# A nanobody interface with a Vibrio DUF1840 domain-containing protein

The target was a DUF1840 domain-containing protein from Vibrio: MLVIFSCKNHASVIMFGDIAQEMIRMMGHSGTVPSAILSPNIPEALEKLKSALENEKIQYLNNIETHEEDEGSEQPVSIFIRAYPLLELLNSAAEGECDVMWDTL

The starting nanobody, numbered sequentially rather than by an antibody scheme, was: EVQLVESGGGLVQAGGSLRLSCAASGFTLRRSYNYWYRQAPGKQRVVVASIDPNGIIDYSNSVKGRFTISRDNAKNTVYLQMNSLKPEDTAVYYCARVETGKGGADEHWGQGTQVTVSS

The two are predicted to dock like this:
């Protein structure tokens, strides 16, 4: 399943549904698809996502020192890279006071 | 007009490999989302592999570790390398290109190529 995130003032962002739901939950939302976050609530959702991603990054960096990196599994570094387009969309929505919606593609 | 054309399907024995190609005409694949979908007999069409505009790659769990998506911008072509094929991989494989704009997306689909994996 693919999920598309949309707002009026930025190009839409698409990702795999399991990754999308993880990020939606990091924004402080239930993970329900389809759903939305209204414009007044976007700044809080953006900050929650940033904080959750930063915590994952710190945990990843602490674990890399063990040199028992679990190859072939999803890694926190790759989730940061996947999140960047969504962070850009949320920043744009916060600046433009736009709602953010998501649905299956 | 804008078109995507799949090739490289066929009949292969279990454990074998195939490489699918998706050639684009009338537009570039460079800064778009590119997907491979498959539709097994009597099943819904499902996404199996993706490459986003920044080159970020994802797979469904059913193919992870066996399939590899790649994009050659010079040839305007997306590939799906399929290794360790199983009878369950038997399906029509489609490539898709998605361009996103404000509030929406434009989708382009190929006609599909049959992959049959015999036991």
């Amino acid at each position: 399943m693919l999920v598309i995130f949309s707002c009026k003032n930025h190009a839409s962002v698409i990702m795999f549904g399991d990754i999308a739901q993880e990020m939606i939950r990091m924004m402080g939302h239930s993970g329900t698809v389809p759903s939305a976050i209204l414009s007044p609530n976007i700044p809080e959702a953006l900050e929650k996502l940033k904080s959750a991603l930063e915590n994952e990054k710190i945990q990843y960096l602490n674990n890399i020192e063990t040199h028992e990196e679990d190859e072939g599994s999803e890694q926190p570094v790759s989730i940061f890279i996947r999140a960047y387009p969504l962070l850009e969309l949320l920043n744009s929505a916060a600046e433009g006071e736009c709602d953010v919606m998501w649905d299956t593609l | 007009e804008v078109q995507l054309v799949e090739s490289g399907g066929g009949l292969v024995q279990a454990g074998g490999s195939l490489r699918l190609s998706c050639a684009a005409s009338g537009f570039t694949l460079r800064r778009s989302y590119n997907y491979w979908y498959r539709q097994a007999p009597g099943k819904q069409r499902v996404v199996v592999a993706s490459i986003d505009p920044n080159g970020i790659i994802d797979y469904s769990n059913s193919v992870k570790g066996r399939f590899t998506i790649s994009r050659d911008n010079a040839k305007n072509t997306v590939y799906l390398q399929m290794n360790s094929l199983k009878p369950e991989d038997t399906a029509v494989y489609y490539c898709a290109r998605v361009e996103t704009g404000k509030g929406g997306a434009d989708e382009h689909w190929g006609q599909g190529t049959q992959v049959t994996v015999s036991s």

Every structure and every statement about binding came from computational prediction, and none from measurement.

## The contacts around target L2, S12 and R82

The first mutant, Y35R/T100S, altered a CDR1 tyrosine that lay against target L2 and a CDR3 threonine that touched target S12 and I14 and hydrogen-bonded to the S12 backbone. Predicted affinity decreased sharply, and the starting design was kept. The mutant could not be placed reliably on the target. A charge beside leucine or the loss of the threonine methyl group may have weakened nonpolar packing, but the two effects could not be separated.

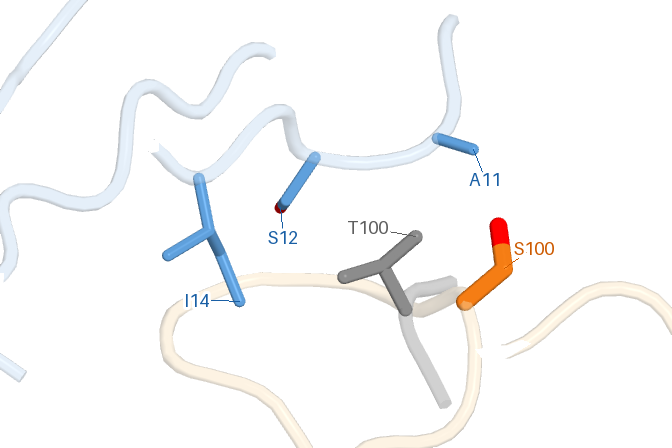
T100S is overlaid on the earlier pose near target A11, S12 and I14, with the old side chain gray, the new one orange and target residues blue. In every panel, a dashed line is a polar contact in that particular model; the discussion ignores those that don't recur across predictions.

In CDR2, I56L/D58S replaced an isoleucine that touched target I81 and an aspartate that contacted target F16 and formed a salt bridge with target R82. The pair was predicted to diminish binding greatly, and no dependable complex emerged. Serine cannot supply a negative charge to pair with arginine, which was one plausible cause, although the altered branching at position 56 may also have mattered.

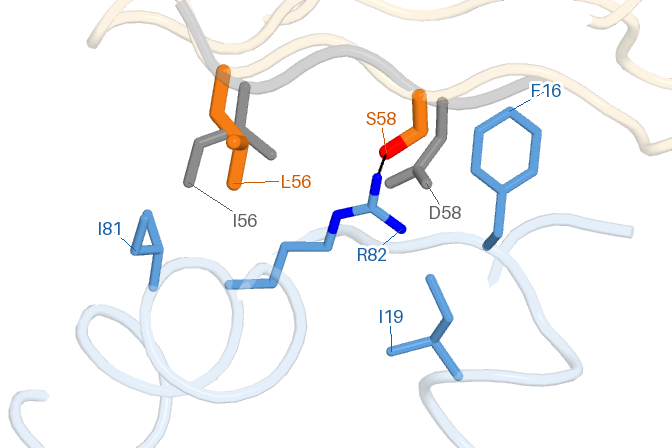
I56L and D58S are shown with target F16, I19, I81 and R82.

G101D/G103D changed two CDR3 glycines whose backbones hydrogen-bonded to target S12 and C7, respectively. Predicted affinity was essentially unchanged, and the mutations were not kept. Binder D101 only grazed target H10, A11 and S12, D103 had no consistent partner, and binder T100 lost its contact with target I14. The contacts did not explain why these losses were tolerated.

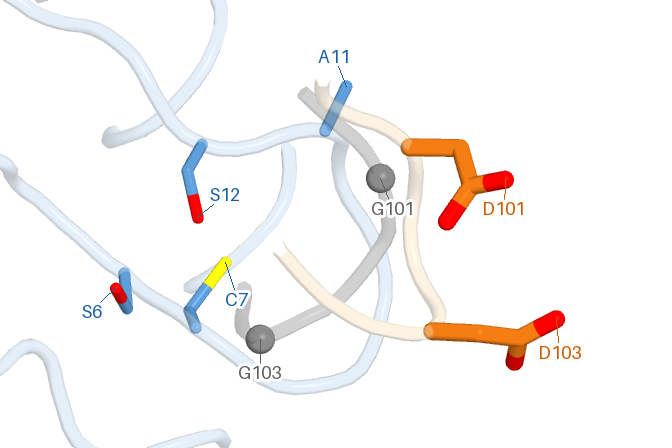
G101D and G103D appear beside target S6, C7, A11 and S12.

D58W/E107M removed two acidic side chains, the first engaged with target F16 and R82 and the second only brushing target L105. A large decrease in predicted affinity followed, with no trustworthy binding geometry. This second costly replacement of binder D58 suggested that its salt bridge mattered, though neither mutant tested that position alone.

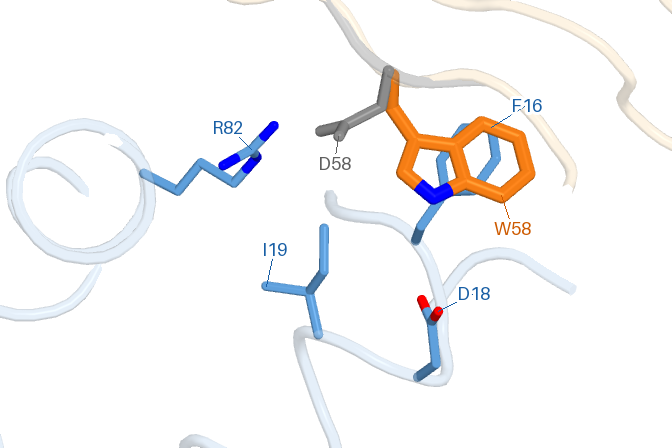
D58W is superimposed on the earlier pose among target F16, D18, I19 and R82.

## The target helix at P85 and the strands at I4 and I14

N54Y/A105Y exchanged two small residues that made only glancing contact, N54 with target P85 and A105 with target I4. The mutant was predicted to boost binding and became the best design so far. Binder Y54 rested on target P85 and hydrogen-bonded to target E88, while binder Y105 lay against target I4 and L105. Binder D58 lost its close packing with target R82. The aromatic rings probably covered nonpolar surface that the shorter side chains had hardly reached, although their separate shares were unknown.

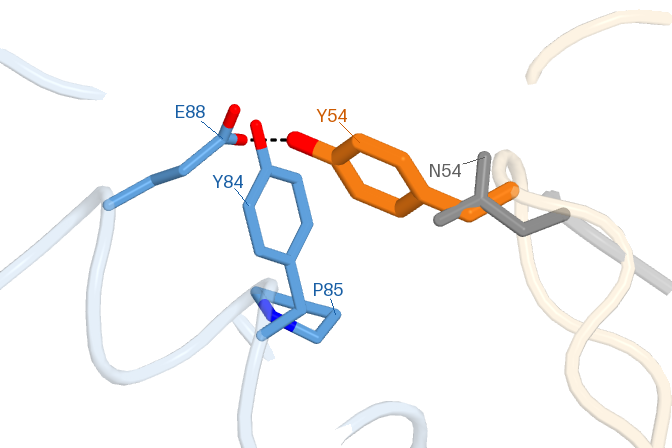
N54Y is drawn with target Y84, P85 and E88.

On that background, Y35W/V98I enlarged the binder residues that met target L2 and I14, respectively. Predicted affinity fell steeply, and the model gave no reliable placement. Both side chains remained largely nonpolar, so a shortage of room at one or both sites was a reasonable inference.

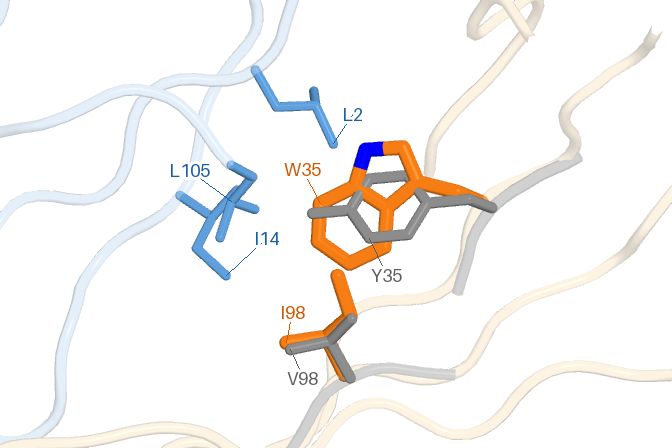
Y35W and V98I are shown near target L2, I14 and L105.

D52T/G101I altered an aspartate that skimmed target P85 and a glycine that, in the best design so far, only grazed target H10, A11 and S12. Predicted affinity increased, and both mutations were carried forward. Binder T52 had no persistent contact, but the I101 backbone hydrogen-bonded to the backbone and side chain of target S12, and the binder G104 backbone also bonded to that serine. Binder Y54 lost its bond to target E88, while binder I56 and K102 lost contact with target P85 and K8, respectively. Isoleucine may have steadied CDR3 in a shape suited to backbone pairing, though removing the D52 charge could also have helped.

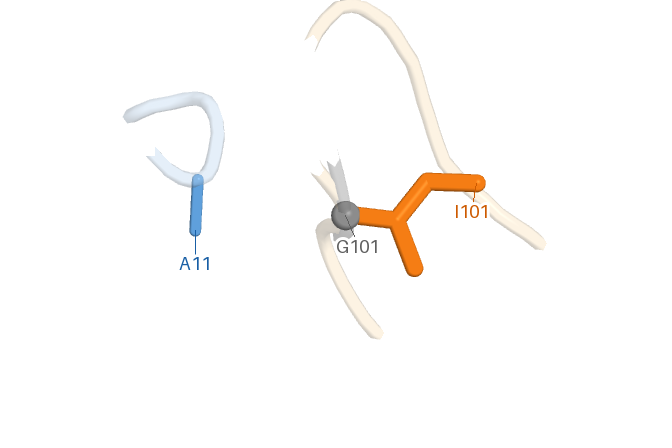
G101I is shown next to target A11.

Y33V/K102L replaced a CDR1 tyrosine that both lay against target I14 and hydrogen-bonded to its backbone, along with a lysine that touched target N9 and H10. The mutant was predicted to diminish binding severely. Binder V33 still touched target I14 but lacked the hydrogen bond, and L102 retained only the contact with target H10. The missing tyrosine hydroxyl was a likely contributor, since valine offers nothing to a polar backbone group.

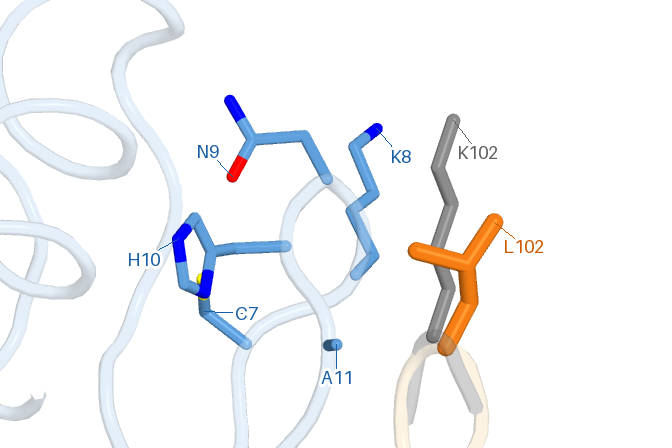
K102L appears alongside the target loop from C7 to A11.

## The target loop from C7 to S12 and the CDR1 and CDR2 contacts

In Y54G/G103V, the ring that rested on target P85 was removed, and a side chain was added to the glycine whose backbone paired with target C7. Predicted affinity decreased. Binder G54 made no lasting contact, and V103 touched target C7 and K8 without the backbone bond. New contacts from binder V47 to target M1 and from binder K102 to target K8 apparently did not compensate. Either the lost ring or a disturbed CDR3 backbone could have been responsible.

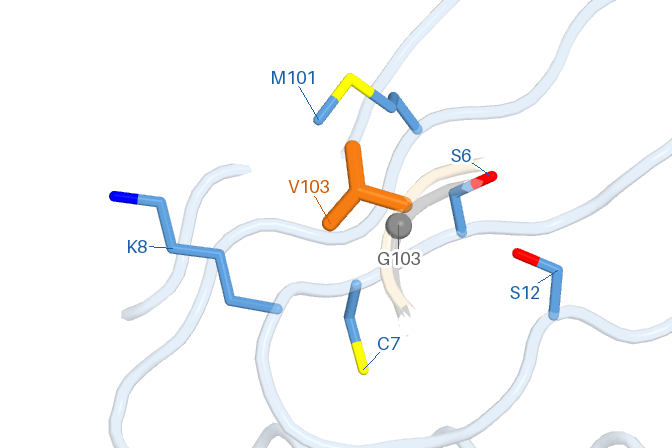
G103V is drawn among target S6, C7, K8, S12 and M101.

Y54E/K102P changed the same tyrosine together with the lysine lying against target N9 and H10. Predicted binding held about level, so the best design so far was retained. Binder E54 scarcely reached target P85, P102 touched target H10, and binder V47 gained a contact with target M1. Unless the two mutations offset each other, neither the ring at position 54 nor the charge at 102 was essential.

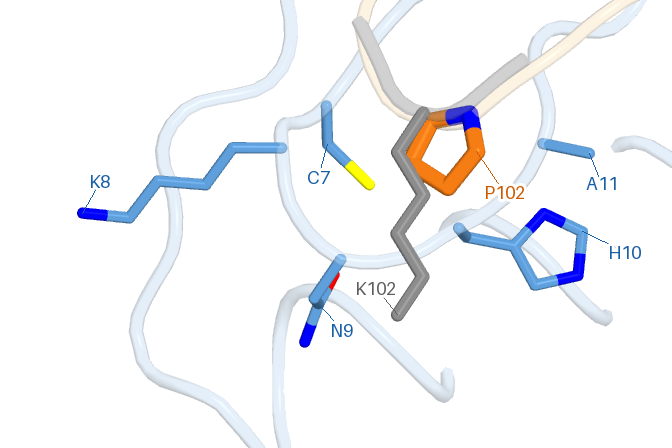
K102P is shown against target C7, K8, N9, H10 and A11.

Y33L/Y54F replaced two tyrosines, one hydrogen-bonded to the backbone of target I14 and one resting on target P85. Predicted affinity dropped greatly, and the complex could not be modelled with confidence. Phenylalanine preserved the ring at a position that had already tolerated glutamate, so suspicion fell mainly on the loss of Y33.

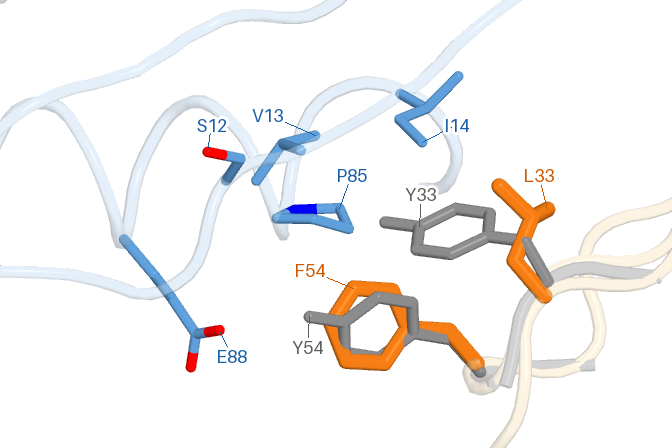
Y33L and Y54F are laid onto the earlier pose with target S12, V13, I14, P85 and E88.

Within CDR3, K102P/Y105H altered the lysine beside target N9 and H10 and the tyrosine covering target I4 and L105. There was no appreciable change in predicted affinity, and neither mutation was adopted. Binder P102 met target H10 and A11, while H105 kept both of the tyrosine's partners. A smaller ring seemed sufficient on this patch, and proline again appeared acceptable at position 102.

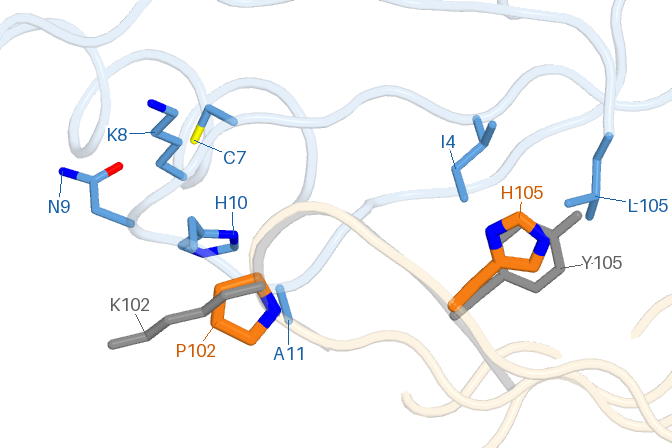
K102P and Y105H appear with target I4, L105 and the loop from C7 to A11.

I56L/G103P changed the isoleucine that now touched target I81 and R82 and the glycine paired with the backbone of target C7. The combination was predicted to diminish binding. Binder L56 kept the same partners, whereas P103 only brushed target S6, C7 and S12. Proline lacks an amide hydrogen and restricts the backbone, so it may have distorted the loop. However, the C7 bond had been lost without penalty in G101D/G103D, and a cost from I56L could not be excluded.

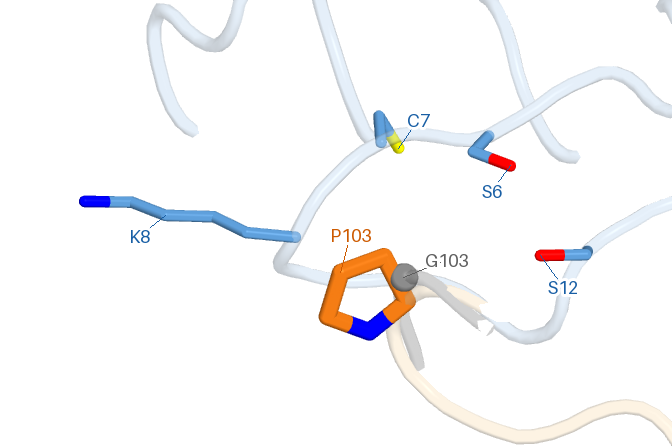
G103P is shown near target S6, C7, K8 and S12.

Y33M/K102T substituted the tyrosine bonded to target I14 and the lysine touching target N9 and H10. The predicted loss of affinity was large. Binder M33 contacted target L2 and I14 without a hydrogen bond, T102 kept both of the lysine's partners, and binder G103 lost its backbone bond to target C7. Nonpolar contact at position 33 again seemed a poor substitute for tyrosine.

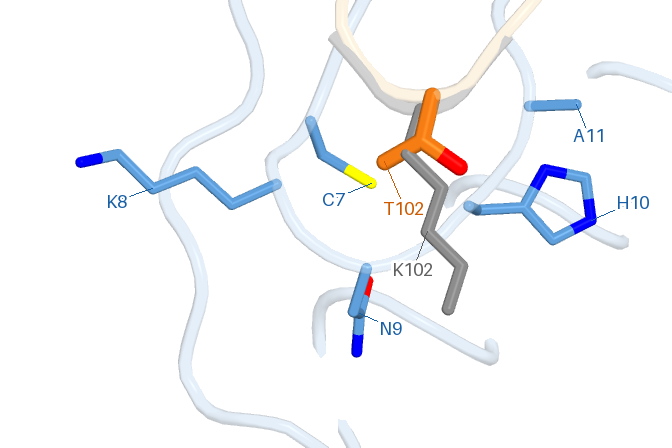
K102T is drawn beside target residues C7 to A11.

## The target surface around I81 and the strand from V13 to F16

S32L/I56W combined a mutation at a CDR1 serine that had no regular target partner with one at the isoleucine against target I81 and R82. It was predicted to boost binding and became the best design so far. Binder L32 likewise made no stable contact, but W56 spread across target V77, I81, R82 and P85. The broad indole ring probably suited this mostly nonpolar surface, although an indirect effect of L32 on CDR1 remained possible.

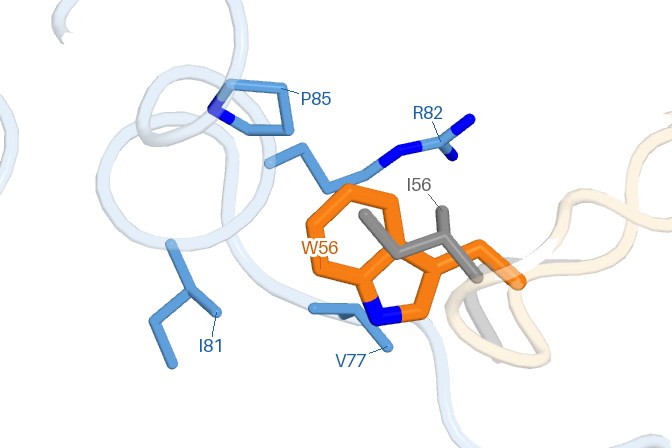
I56W is shown with target V77, I81, R82 and P85.

S50Y/K102D enlarged a serine that sat against target F16 and reversed the charge of the residue beside target N9 and H10. Predicted affinity decreased sharply. Yet binder Y50 touched target L2, M15 and F16 and hydrogen-bonded to the F16 backbone, while D102 kept the lysine's partners and bonded to the backbone of target A11. These added contacts did not account for the result. Crowding at position 50 or the cost of stripping water from the carboxylate might have outweighed them.

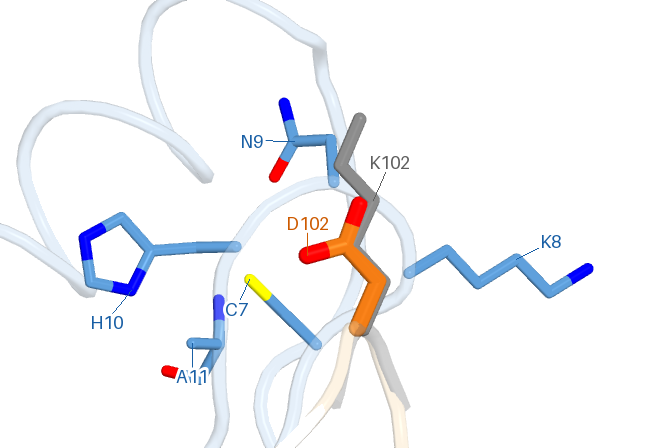
K102D appears next to target C7, K8, N9, H10 and A11.

Y33F/G103T removed the hydroxyl that bonded to target I14 and placed a branched side chain on the residue paired with target C7. Binding was predicted to diminish. Binder F33 lay against target L2 and I14, T103 kept the backbone bond and touched target K8, and binder V47 lost contact with target F16. The penalty was milder than in the earlier Y33 mutants, which suggested that both ring and hydroxyl contributed, although the accompanying mutations differed.

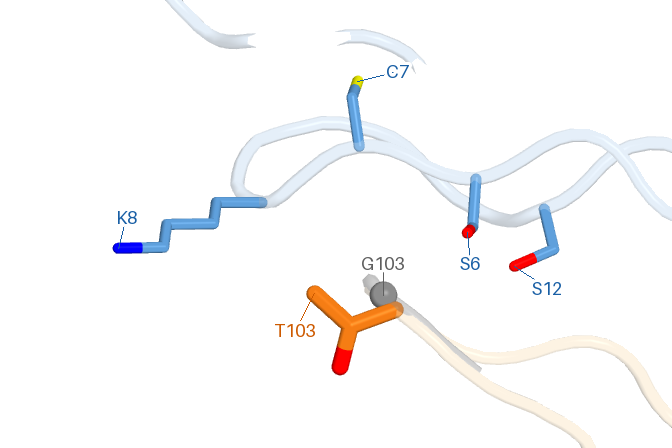
G103T is drawn with target S6, C7, K8 and S12.

Y33R/G103T paired the same glycine mutation beside target C7 with arginine in place of the tyrosine on target I14. Predicted affinity fell far below that of the best design so far, and no credible arrangement of the complex was found. Because only position 33 differed from the preceding mutant, arginine accounted for the extra penalty, probably because a flexible, charged side chain fitted poorly against isoleucine.

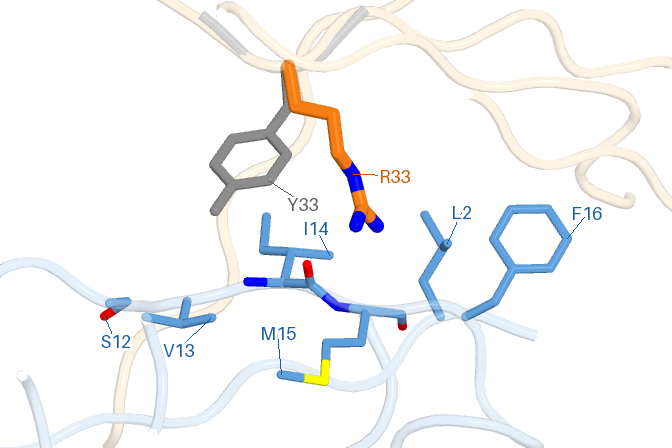
Y33R is overlaid on the earlier pose beside target L2 and residues S12 to F16.

W56I/K102P restored isoleucine in place of the tryptophan spanning target V77, I81, R82 and P85, and replaced the lysine at target N9 and H10. Predicted affinity decreased. Binder I56 reached only target I81 and R82, while P102 touched target H10 and A11. Since K102P had twice appeared in neutral mutants and L32 was still present, the result pointed to tryptophan as the main source of the gain from S32L/I56W.

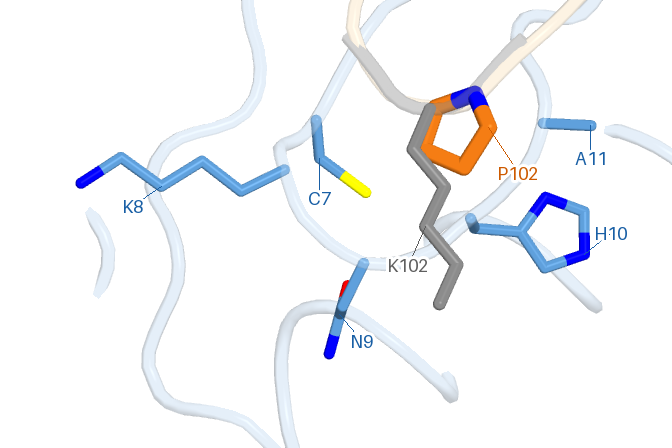
K102P is shown along the target loop from C7 to A11.

## The whole interface

The best design overall carried S32L/D52T/N54Y/I56W/G101I/A105Y. Its predicted affinity was far higher than that of the starting nanobody, and its interface was modelled with moderate confidence.

Its sequence was: EVQLVESGGGLVQAGGSLRLSCAASGFTLRRLYNYWYRQAPGKQRVVVASITPYGWIDYSNSVKGRFTISRDNAKNTVYLQMNSLKPEDTAVYYCARVETIKGGYDEHWGQGTQVTVSS

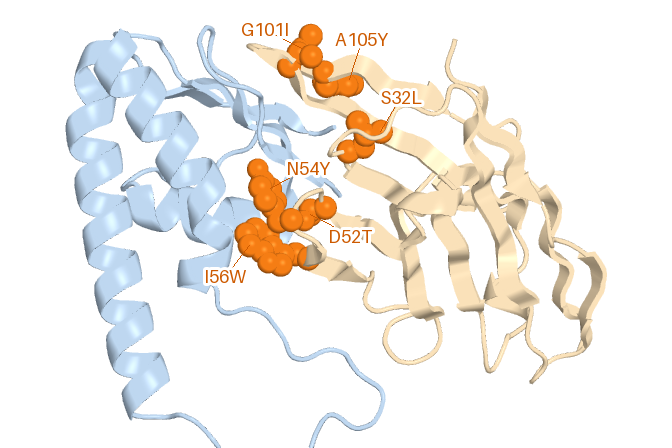
The final complex is shown with the target pale blue, the binder pale orange and the side chains that differ from the start as orange spheres.

The predictions favored tyrosine at binder position 33, with its ring against target I14 and its hydroxyl bonded to that residue's backbone. They also favored keeping binder Y35 on target L2, a small S50 on target F16, V98 and T100 on target I14, and an acidic D58 opposite target R82, although this evidence came from paired mutations. The best-supported addition was a broad aromatic side chain at position 56, covering target V77, I81, R82 and P85.

In CDR3, the favored design paired its backbone with target C7 and S12 through I101, G103 and G104, and placed a ring at position 105 over target I4 and L105, where tyrosine and histidine fared similarly. Binder positions 54 and 102 were more permissive, accepting glutamate and proline together. The predictions argued against replacing Y33 or D58 and, less certainly, against added bulk at 35, 50 or 98 and against proline or β-branched residues at 103. They tended to reward extending onto nearby nonpolar surface while leaving the original central side chains intact.